# Shaping a helical minibinder to a DUF3303 protein

A methionine set in a loop, directly after a proline, is the most distinctive residue of the site considered here. It belongs to the target, a DUF3303 domain-containing protein from Actinomycetota, whose sequence below may cover only one domain. The binder is a helical miniprotein of 76 residues. All structures and effects on binding described here come from computational prediction, not from laboratory measurement.

Target sequence: MAVFNGALPILPGKEQGGRDFAAACMGERRKGFEAQLARSGLTRETWALQETPMGSFMLVWFEAPDIEKAFTDLATTGDEFTAWFRDQVKDVTGVDLGAPPESPPPDVLVDWTS

Starting binder: SDELRRRAQRAYEILKNNDAKDLTEEQRQEVMQTLKDLQREPRSNPNNFEVQMAFEAKKRVMEQAYGPEVVEEYLQ

Here is the predicted structure of the unmutated complex.
């Protein structure tokens, strides 16, 4: 199992949009969300919204067998949920999950489990 | 610097409280000049990490409002 841990800058004023996106994934969109997570073999995922005086961030942590494949699945899955998911990420952060990544993934320094 | 950090914070407040396409000319110039000066700051400066991470979101908002070519030319 590998871990992704990263921060996605939230577009100014889109903080509530980020909260609504998360709530939808755990509410009315939960079946689609769980199906997408299962497609990539995710076993745990958390999102945290961190506000600062300079801007807000969505802090994302997840566990999967292959982080690069997990992002490839998000980029290339053609179903209605994943298209909606990509649109929500773009609306909240401006990041296009369907495009090649602009930077390398965060370098995980500590990954401890009891 | 403290002054650039303060300008970055003000640019965030401008963009948080307004649609970027509806900014006054003065607000637009302040936001764009702040982005230009942030772009010149060394990315390796650890005191600027929060400022540099938030730079991307501000740039994206301005690109959505005015087009990436216009923003790129301004930030040259």
């Amino acid at each position: 199992m590998a871990v992704f841990n990263g921060a996605l800058p939230i577009l100014p004023g889109k903080e509530q949009g980020g909260r609504d996106f998360a709530a939808a994934c755990m509410g009315e969109r939960r079946k689609g969300f769980e199906a997408q997570l299962a497609r990539s073999g995710l076993t745990r995922e958390t999102w945290a919204l961190q506000e600062t005086p300079m801007g807000s961030f969505m802090l994302v942590w997840f566990e999967a067998p292959d982080i690069e494949k997990a992002f490839t699945d998000l980029a290339t899955t053609g179903d209605e949920f994943t298209a909606w998911f990509r649109d929500q990420v773009k609306d909240v952060t401006g990041v296009d999950l369907g495009a090649p990544p602009e930077s390398p993934p965060p370098d995980v320094l500590v990954d401890w489990t009891s | 610097s403290d002054e650039l950090r303060r300008r970055a914070q003000r640019a965030y407040e401008i963009l948080k409280n307004n649609d970027a396409k509806d900014l006054t000319e003065e607000q637009r110039q302040e936001v764009m000049q702040t982005l230009k000066d942030l772009q010149r700051e060394p990315r390796s400066n650890p005191n600027n990490f929060e400022v540099q991470m938030a730079f991307e979101a501000k740039k994206r908002v301005m690109e959505q409002a005015y087009g990436p070519e216009v923003v790129e030319e301004y930030l040259q």

At the start, the target's M54 is surrounded by R5, Q9 and Y12 from the binder's helix 1 and by E50, V51, A54 and K58 from its helix 3. Helix 1 also covers the target's P12, while helix 3 extends over the target's F57, P9, L11 and G94. Each mutant is made from the working design, meaning the best one so far, and is compared with it. Mutations always refer to the binder.

## The loop contacts of helices 1 and 3

When K16R is applied, contact with the target should remain about as strong. The lysine in helix 1 only grazes the target's P12, G13, E15 and E51, whereas the arginine forms salt bridges with both glutamates. Charges paired at a protein surface must give up favorable interactions with water, which may explain the lack of gain. The working design keeps K16.

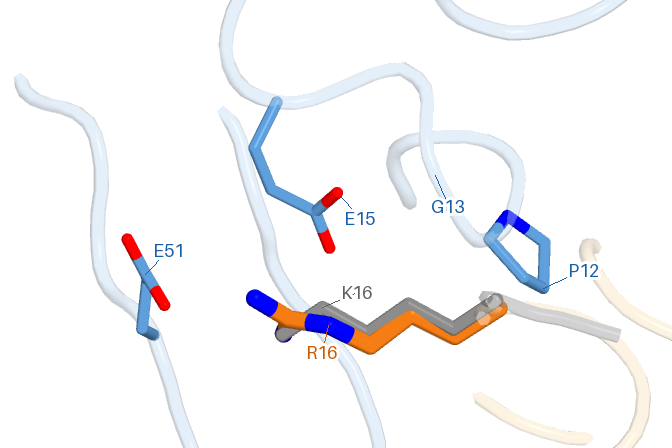
K16R beside the target's P12, G13, E15 and E51, with the old side chain in gray, the new one in orange and target residues in blue. These views use one predicted model apiece and draw its polar contacts as dashes; the text follows the consensus of the predictions, so the two can differ.

When A8S and K58L are modeled, the complex is destabilized, and no reliable binding arrangement emerges. In the working design, A8 of helix 1 brushes the target's M54, and K58 of helix 3 donates a hydrogen bond to that residue's backbone. Leucine cannot make this bond, and serine brings a hydroxyl near a nonpolar side chain. Either could be responsible, and both are discarded.

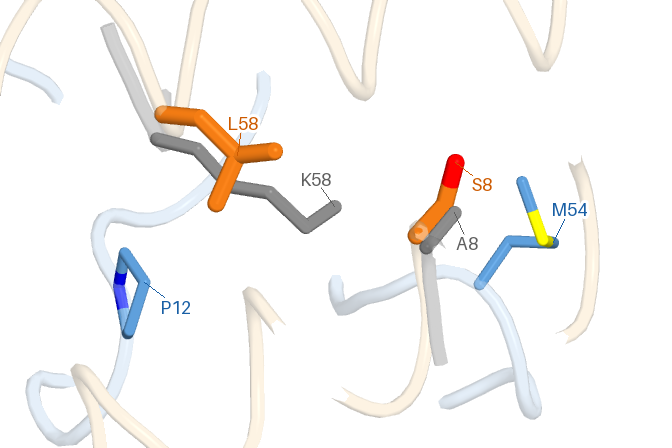
A8S and K58L with the target's P12 and M54.

With R7K, Q9I and R60Y, predicted binding improves over the working design. Position 7 has no persistent target contact with either side chain. I9 rests against the target's P53 and M54 as the glutamine did, but offers them a wholly nonpolar surface. In helix 3, Y60 gives up the arginine's salt bridge to the target's E102 and its hydrogen bond to the T93 backbone, lying instead against L11 and G94. Better hydrophobic matching is a plausible cause, though the contributions cannot be separated. All three mutations are carried forward.

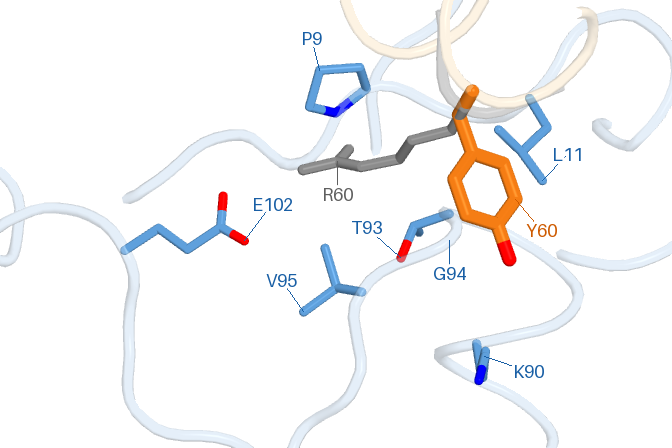
R60Y among the target's L11, K90, T93, G94 and E102.

When Y12K and E56K are applied, the hold on the target should strengthen. The tyrosine in helix 1 covers the target's P12, P53, M54 and G55 and hydrogen bonds to E15 and S56. The slimmer lysine stays against P12 and donates a hydrogen bond to the P53 backbone. K56 in helix 3 just reaches the target's P9, where the glutamate had no lasting contact. Elsewhere, the binder's F49 settles onto the target's F57, and its K58 loses the bond to M54, suggesting a small shift in how the helices sit. Both lysines join the working design.

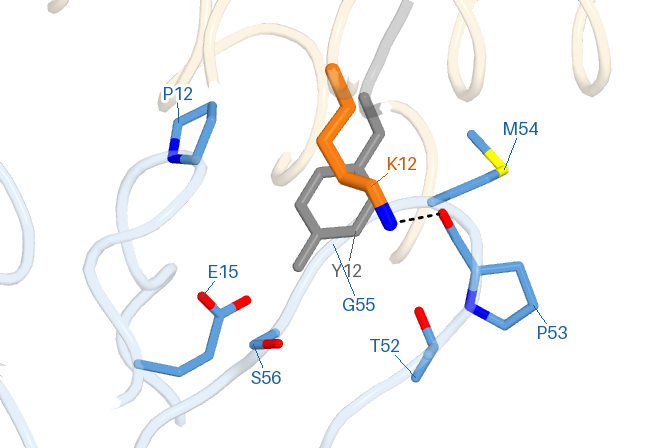
Y12K with the target's P12, E15, P53, M54, G55 and S56.

## The rim of the interface

When R5E and L38F are modeled, the complex is strongly destabilized and cannot be placed with confidence. In the working design, R5 of helix 1 leans on the target's M54, and L38 of helix 2 only just reaches it. One mutation reverses a charge and the other adds bulk, but this mutant cannot tell which matters. Neither is kept.

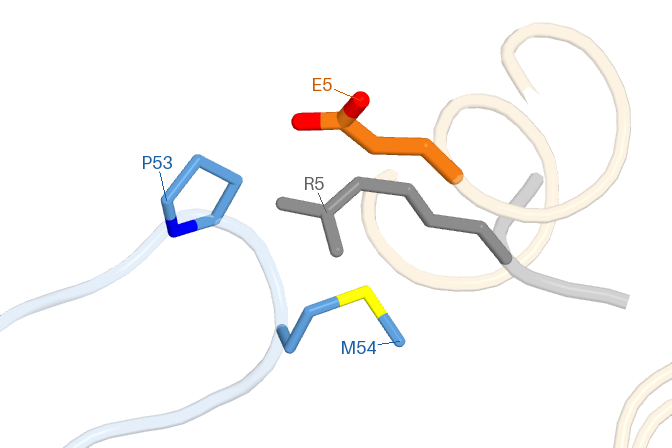
R5E beside the target's P53 and M54.

With N47D, predicted binding deteriorates relative to the working design. This residue lies in a binder loop and has no regular contact with the target as either asparagine or aspartate. The contacts do not explain the loss, and N47 stays.

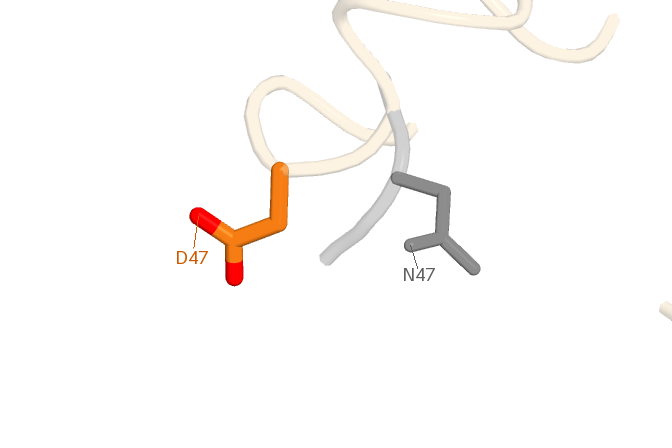
N47D, with the old binder laid onto the new pose and no target residue close enough to draw.

When R5E, K16R and P42L are applied, the interaction with the target should strengthen. E5 lies against the target's M54 as the arginine did, and R16 lies against P12 and G13 as the lysine did. Position 42 in helix 2 stays clear of the target. Replacing its proline could steady the helix, but the contacts reveal no clear source for the gain. All three are adopted. Since E5 is accommodated here, L38F becomes the likelier cause of the earlier loss with R5E.

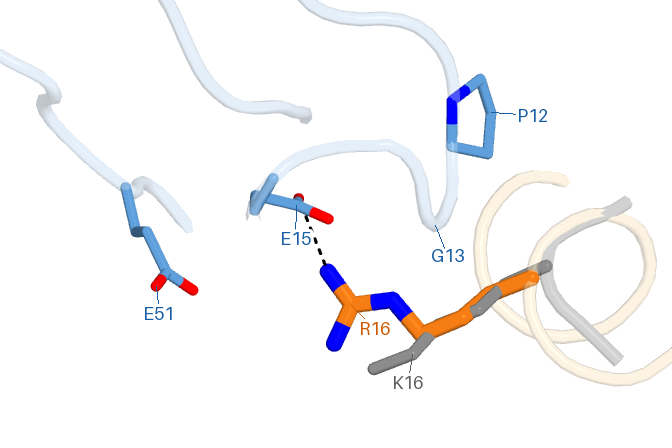
K16R with the target's P12, G13, E15 and E51.

## Around the target's prolines

When K12Y and R16K are modeled, the complex is less stable. Both restore starting residues. Y12 again spreads over the target's P12, M54 and G55 and hydrogen bonds to E15, but the lysine's bond to the P53 backbone is gone. K16 only skims the P12 and G13 that the arginine rests on. A broader footprint at position 12 thus does not guarantee better predicted binding. The working design retains K12 and R16.

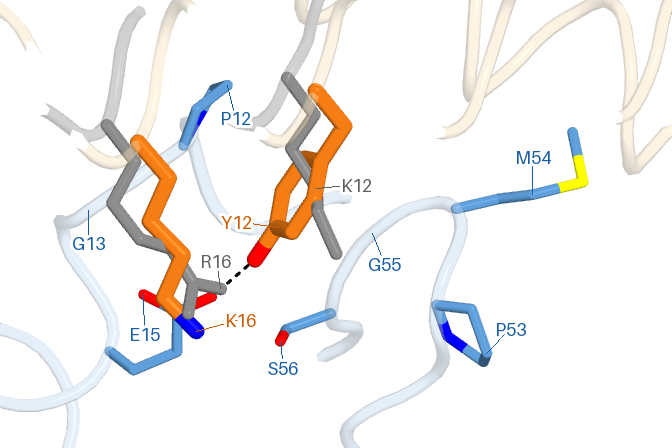
K12Y and R16K with the target's P12, G13, E15, P53, M54 and G55.

With A8Q and L15Y, predicted binding falls far below that of the working design, and the binder finds no dependable placement. By now A8 sits directly against the target's M54, and L15 against its P12. Both replacements are larger and more polar, so they may crowd these close nonpolar contacts. Neither is carried forward.

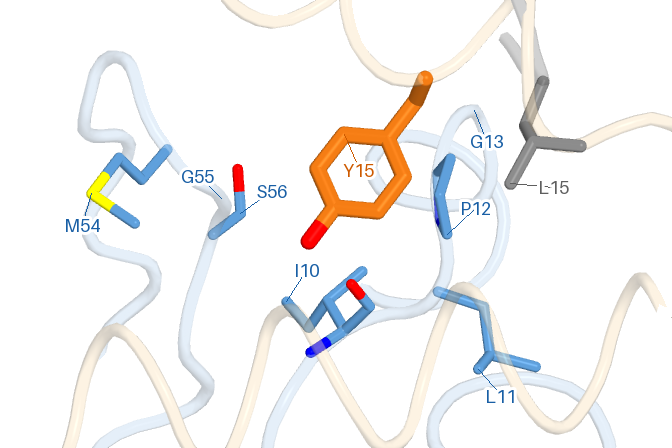
L15Y, laid onto the working design's pose, with the target's L11, P12, G13 and M54.

When I9Q and R16K are applied, contact with the target should weaken greatly. Q9 keeps the target's P53 but loses M54, and K16 keeps G13 but loses P12. The binder's K12 trades its bond to the P53 backbone for a salt bridge with the target's E15. The binder's A54 and K58 regain contact with M54, the latter through a backbone hydrogen bond, yet this does not compensate. The likely cost is a looser fit of helix 1 against both target loops, and the mutant is dropped.

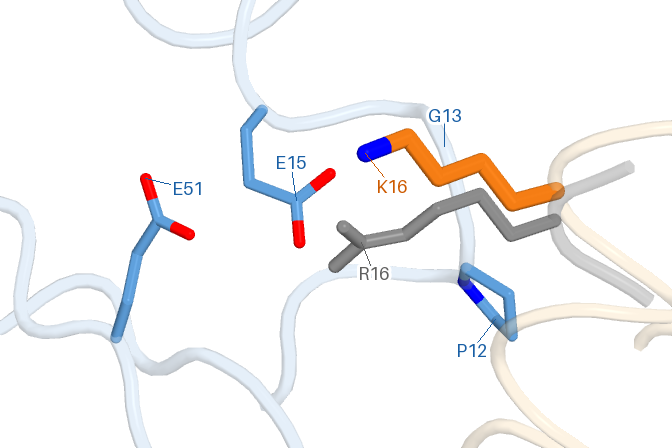
R16K beside the target's P12, G13, E15 and E51.

When P68K is modeled, the complex is essentially unaffected. Position 68 is in helix 4, where neither proline nor lysine engages the target, so a neutral result is unsurprising. The working design is unchanged.

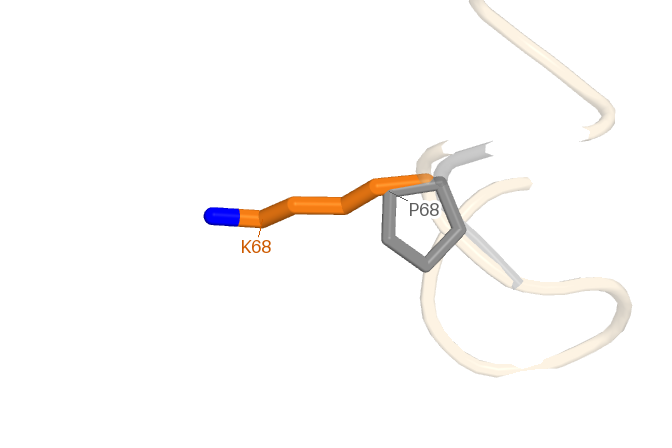
P68K, with no target residue near enough to be shown.

With E5Y, L15M and F49Y, predicted binding deteriorates sharply, leaving no trustworthy model of the complex. All three positions make packing contacts in the working design: E5 with the target's M54, L15 with P12, and F49 with the strand residues A7 and F57. The mutations add a ring, substitute a more flexible chain, and put a hydroxyl on a ring that faces nonpolar residues. Any of these could disturb the fit, and none is kept.

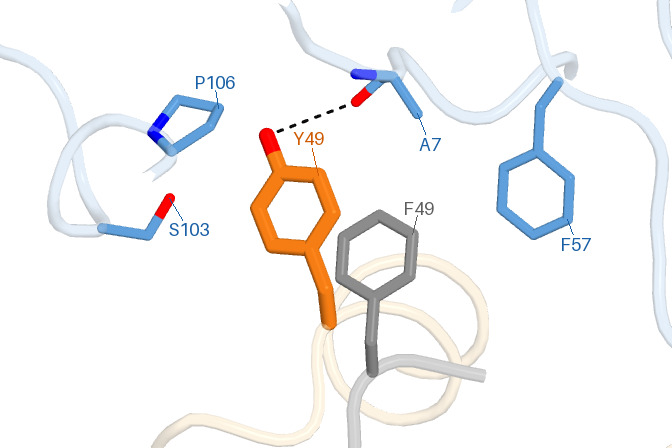
F49Y with the target's A7, F57, S103 and P106.

## The flanks of the two contact helices

When N17D is applied, binding to the target should strengthen. Neither side chain at this helix 1 position makes a sustained target contact, so the interface offers no direct explanation. An effect within the binder is possible. D17 enters the working design, although the same substitution at position 47 was unfavorable.

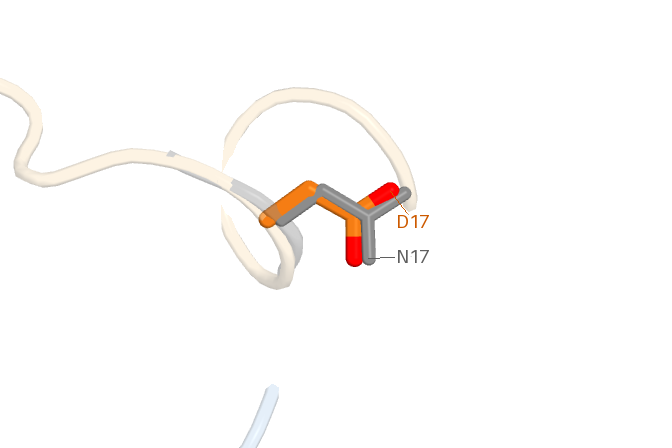
N17D, with no target residue within drawing range.

When E50Q and K58R are modeled, the complex is stabilized. Both lie in helix 3 beside the target's M54. Q50 keeps the glutamate's packing there while shedding its charge. K58 has only a glancing contact, whereas R58 hydrogen bonds to the M54 backbone. Arginine's greater reach may supply this bond without upsetting helix 1, though the neutral glutamine could contribute as well. Both are carried forward.

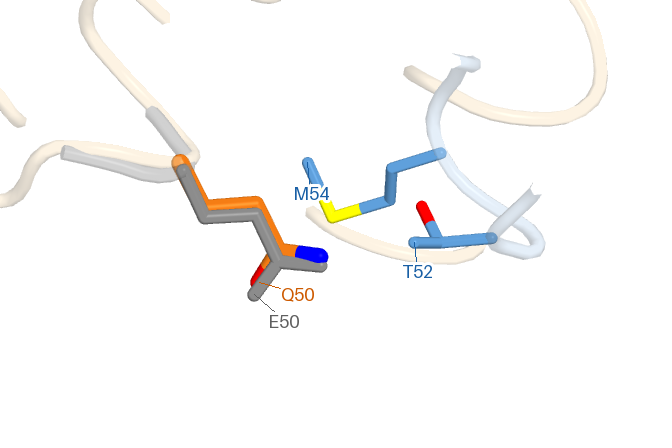
E50Q next to the target's T52 and M54.

With K12W and M53V, predicted binding is far poorer than in the working design, and the binder's placement becomes uncertain. K12 had touched the target's P12 and bonded to the P53 backbone, while the binder's M53 had spanned the target's P9 and F57. Tryptophan is probably a poor stand-in for lysine's slender reach, and valine may be too short to cover the strands. Both are rejected.

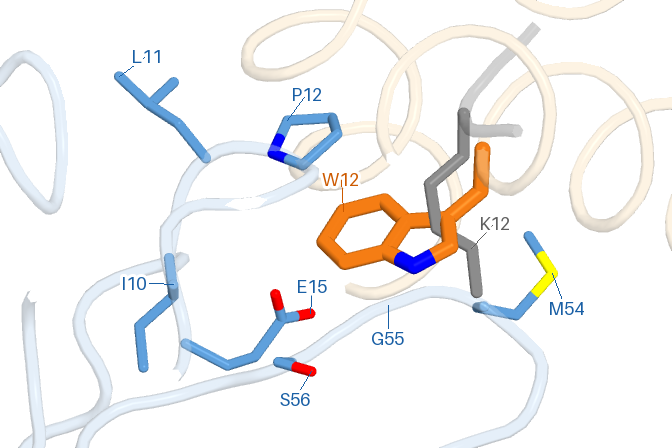
K12W among the target's L11, P12, E15, M54 and G55.

When K12I, A57M and Y60I are applied, contact with the target should weaken markedly. I12 still meets the target's P12 but cannot bond to the P53 backbone. I60 keeps the target's L11 and G94 but loses K90. M57 presses against the target's P9, P12, G55 and F57, filling a space that alanine hardly occupied. The binder's R16 leaves G13 and gains polar bonds to the target's E15 and S56, and V61 picks up P12, but F49 lifts away from A7 and F57. The methionine may act as a wedge, though it is not tested alone. The working design stands.

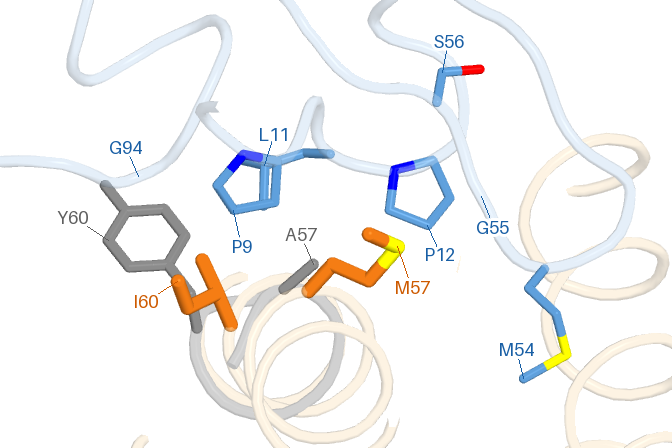
A57M and Y60I with the target's P9, L11, P12, G55 and G94.

When K56R, A57L and V61T are modeled, the complex is severely destabilized, with no convincing docked arrangement. In the working design, K56 now forms a salt bridge with the target's E102, A57 lies just within reach of P9, L11 and P12, and V61 rests against L11. Arginine preserves the charge, so added bulk at 57 or a hydroxyl at 61 seems the likelier problem. None of the three is adopted.

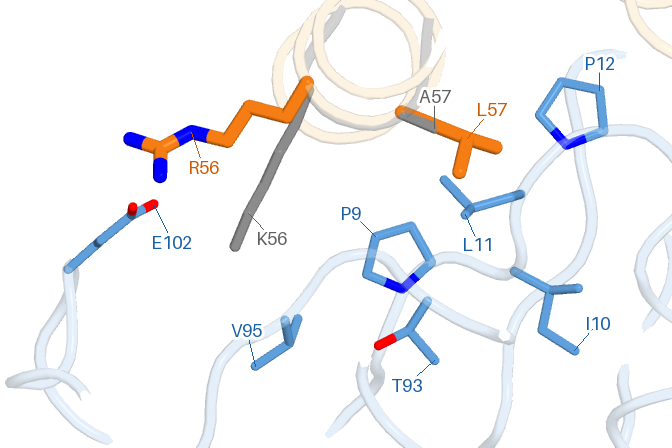
A57L and K56R, laid onto the working design's pose, with the target's P9, L11, P12 and E102.

With L15W and R16H, predicted binding declines steeply from the working design. W15 still touches the target's P12, but H16 reaches only G13. The binder's K12 leaves the P53 backbone for salt bridges with the target's E15 and E51. Although the binder's L4 gains contact with M54, I9 loses it, and F49 loses the target's A7. This pattern suggests that helix 1 is displaced, and the mutant is set aside.

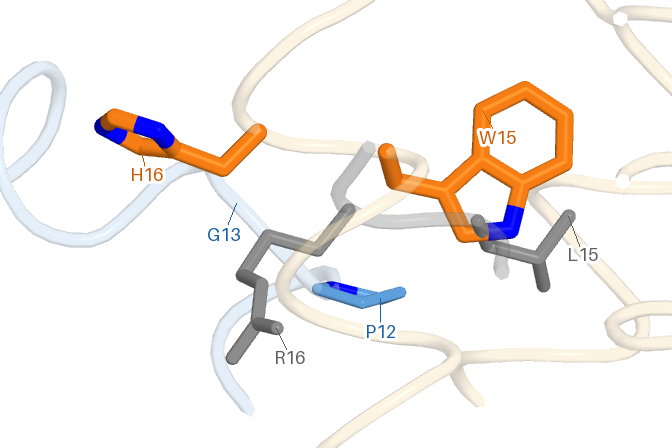
R16H and L15W with the target's P12 and G13.

## The assembled interface

The best design overall is the one completed by E50Q and K58R. It also carries R5E, R7K, Q9I, Y12K, K16R, N17D, P42L, E56K and R60Y. Its interface is modeled with confidence, and its predicted binding is far better than that of the starting binder.

Final binder: SDELERKAIRAKEILRDNDAKDLTEEQRQEVMQTLKDLQRELRSNPNNFQVQMAFKARKYVMEQAYGPEVVEEYLQ

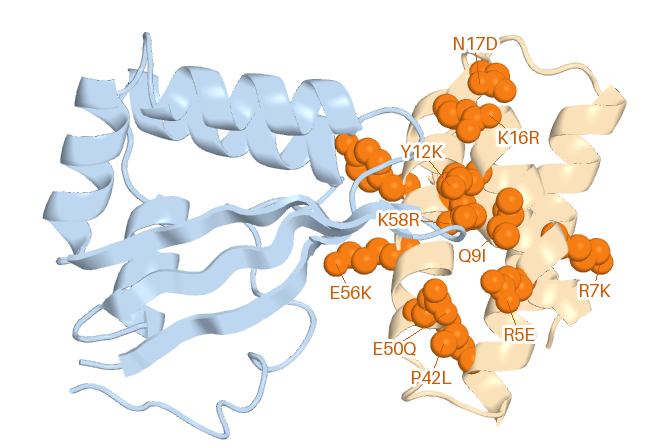
The final complex, with the target in pale blue, the binder in pale orange and the side chains that differ from the start as orange spheres.

Because most mutations are tested in groups, the preferences that emerge are inferences. Around the target's P53 and M54, the predictions favor a small alanine at binder position 8 and a nonpolar isoleucine at 9, bordered by E5 and Q50. They also favor long side chains that donate hydrogen bonds to the loop's backbone, with K12 reaching P53 and R58 reaching M54. Over the target's P12 and G13, they favor leucine at 15 and arginine at 16.

Along helix 3, the favored surface is largely hydrophobic. The binder's F49 and M53 cover the target's A7, P9 and F57, its Y60 lies across L11, K90 and G94, and its V61 meets L11. A positive charge at 56 pairs with the target's E102.

The predictions argue against larger residues at binder positions 8, 15 and 57, aromatic or branched replacements for K12, and added polarity at 9, 49 and 61. They give no reason to pursue salt bridges with the target's E15 and E51, which appear only in neutral or poorer mutants. What they favor is close nonpolar packing against the target's loops and strands, secured by hydrogen bonds to its backbone.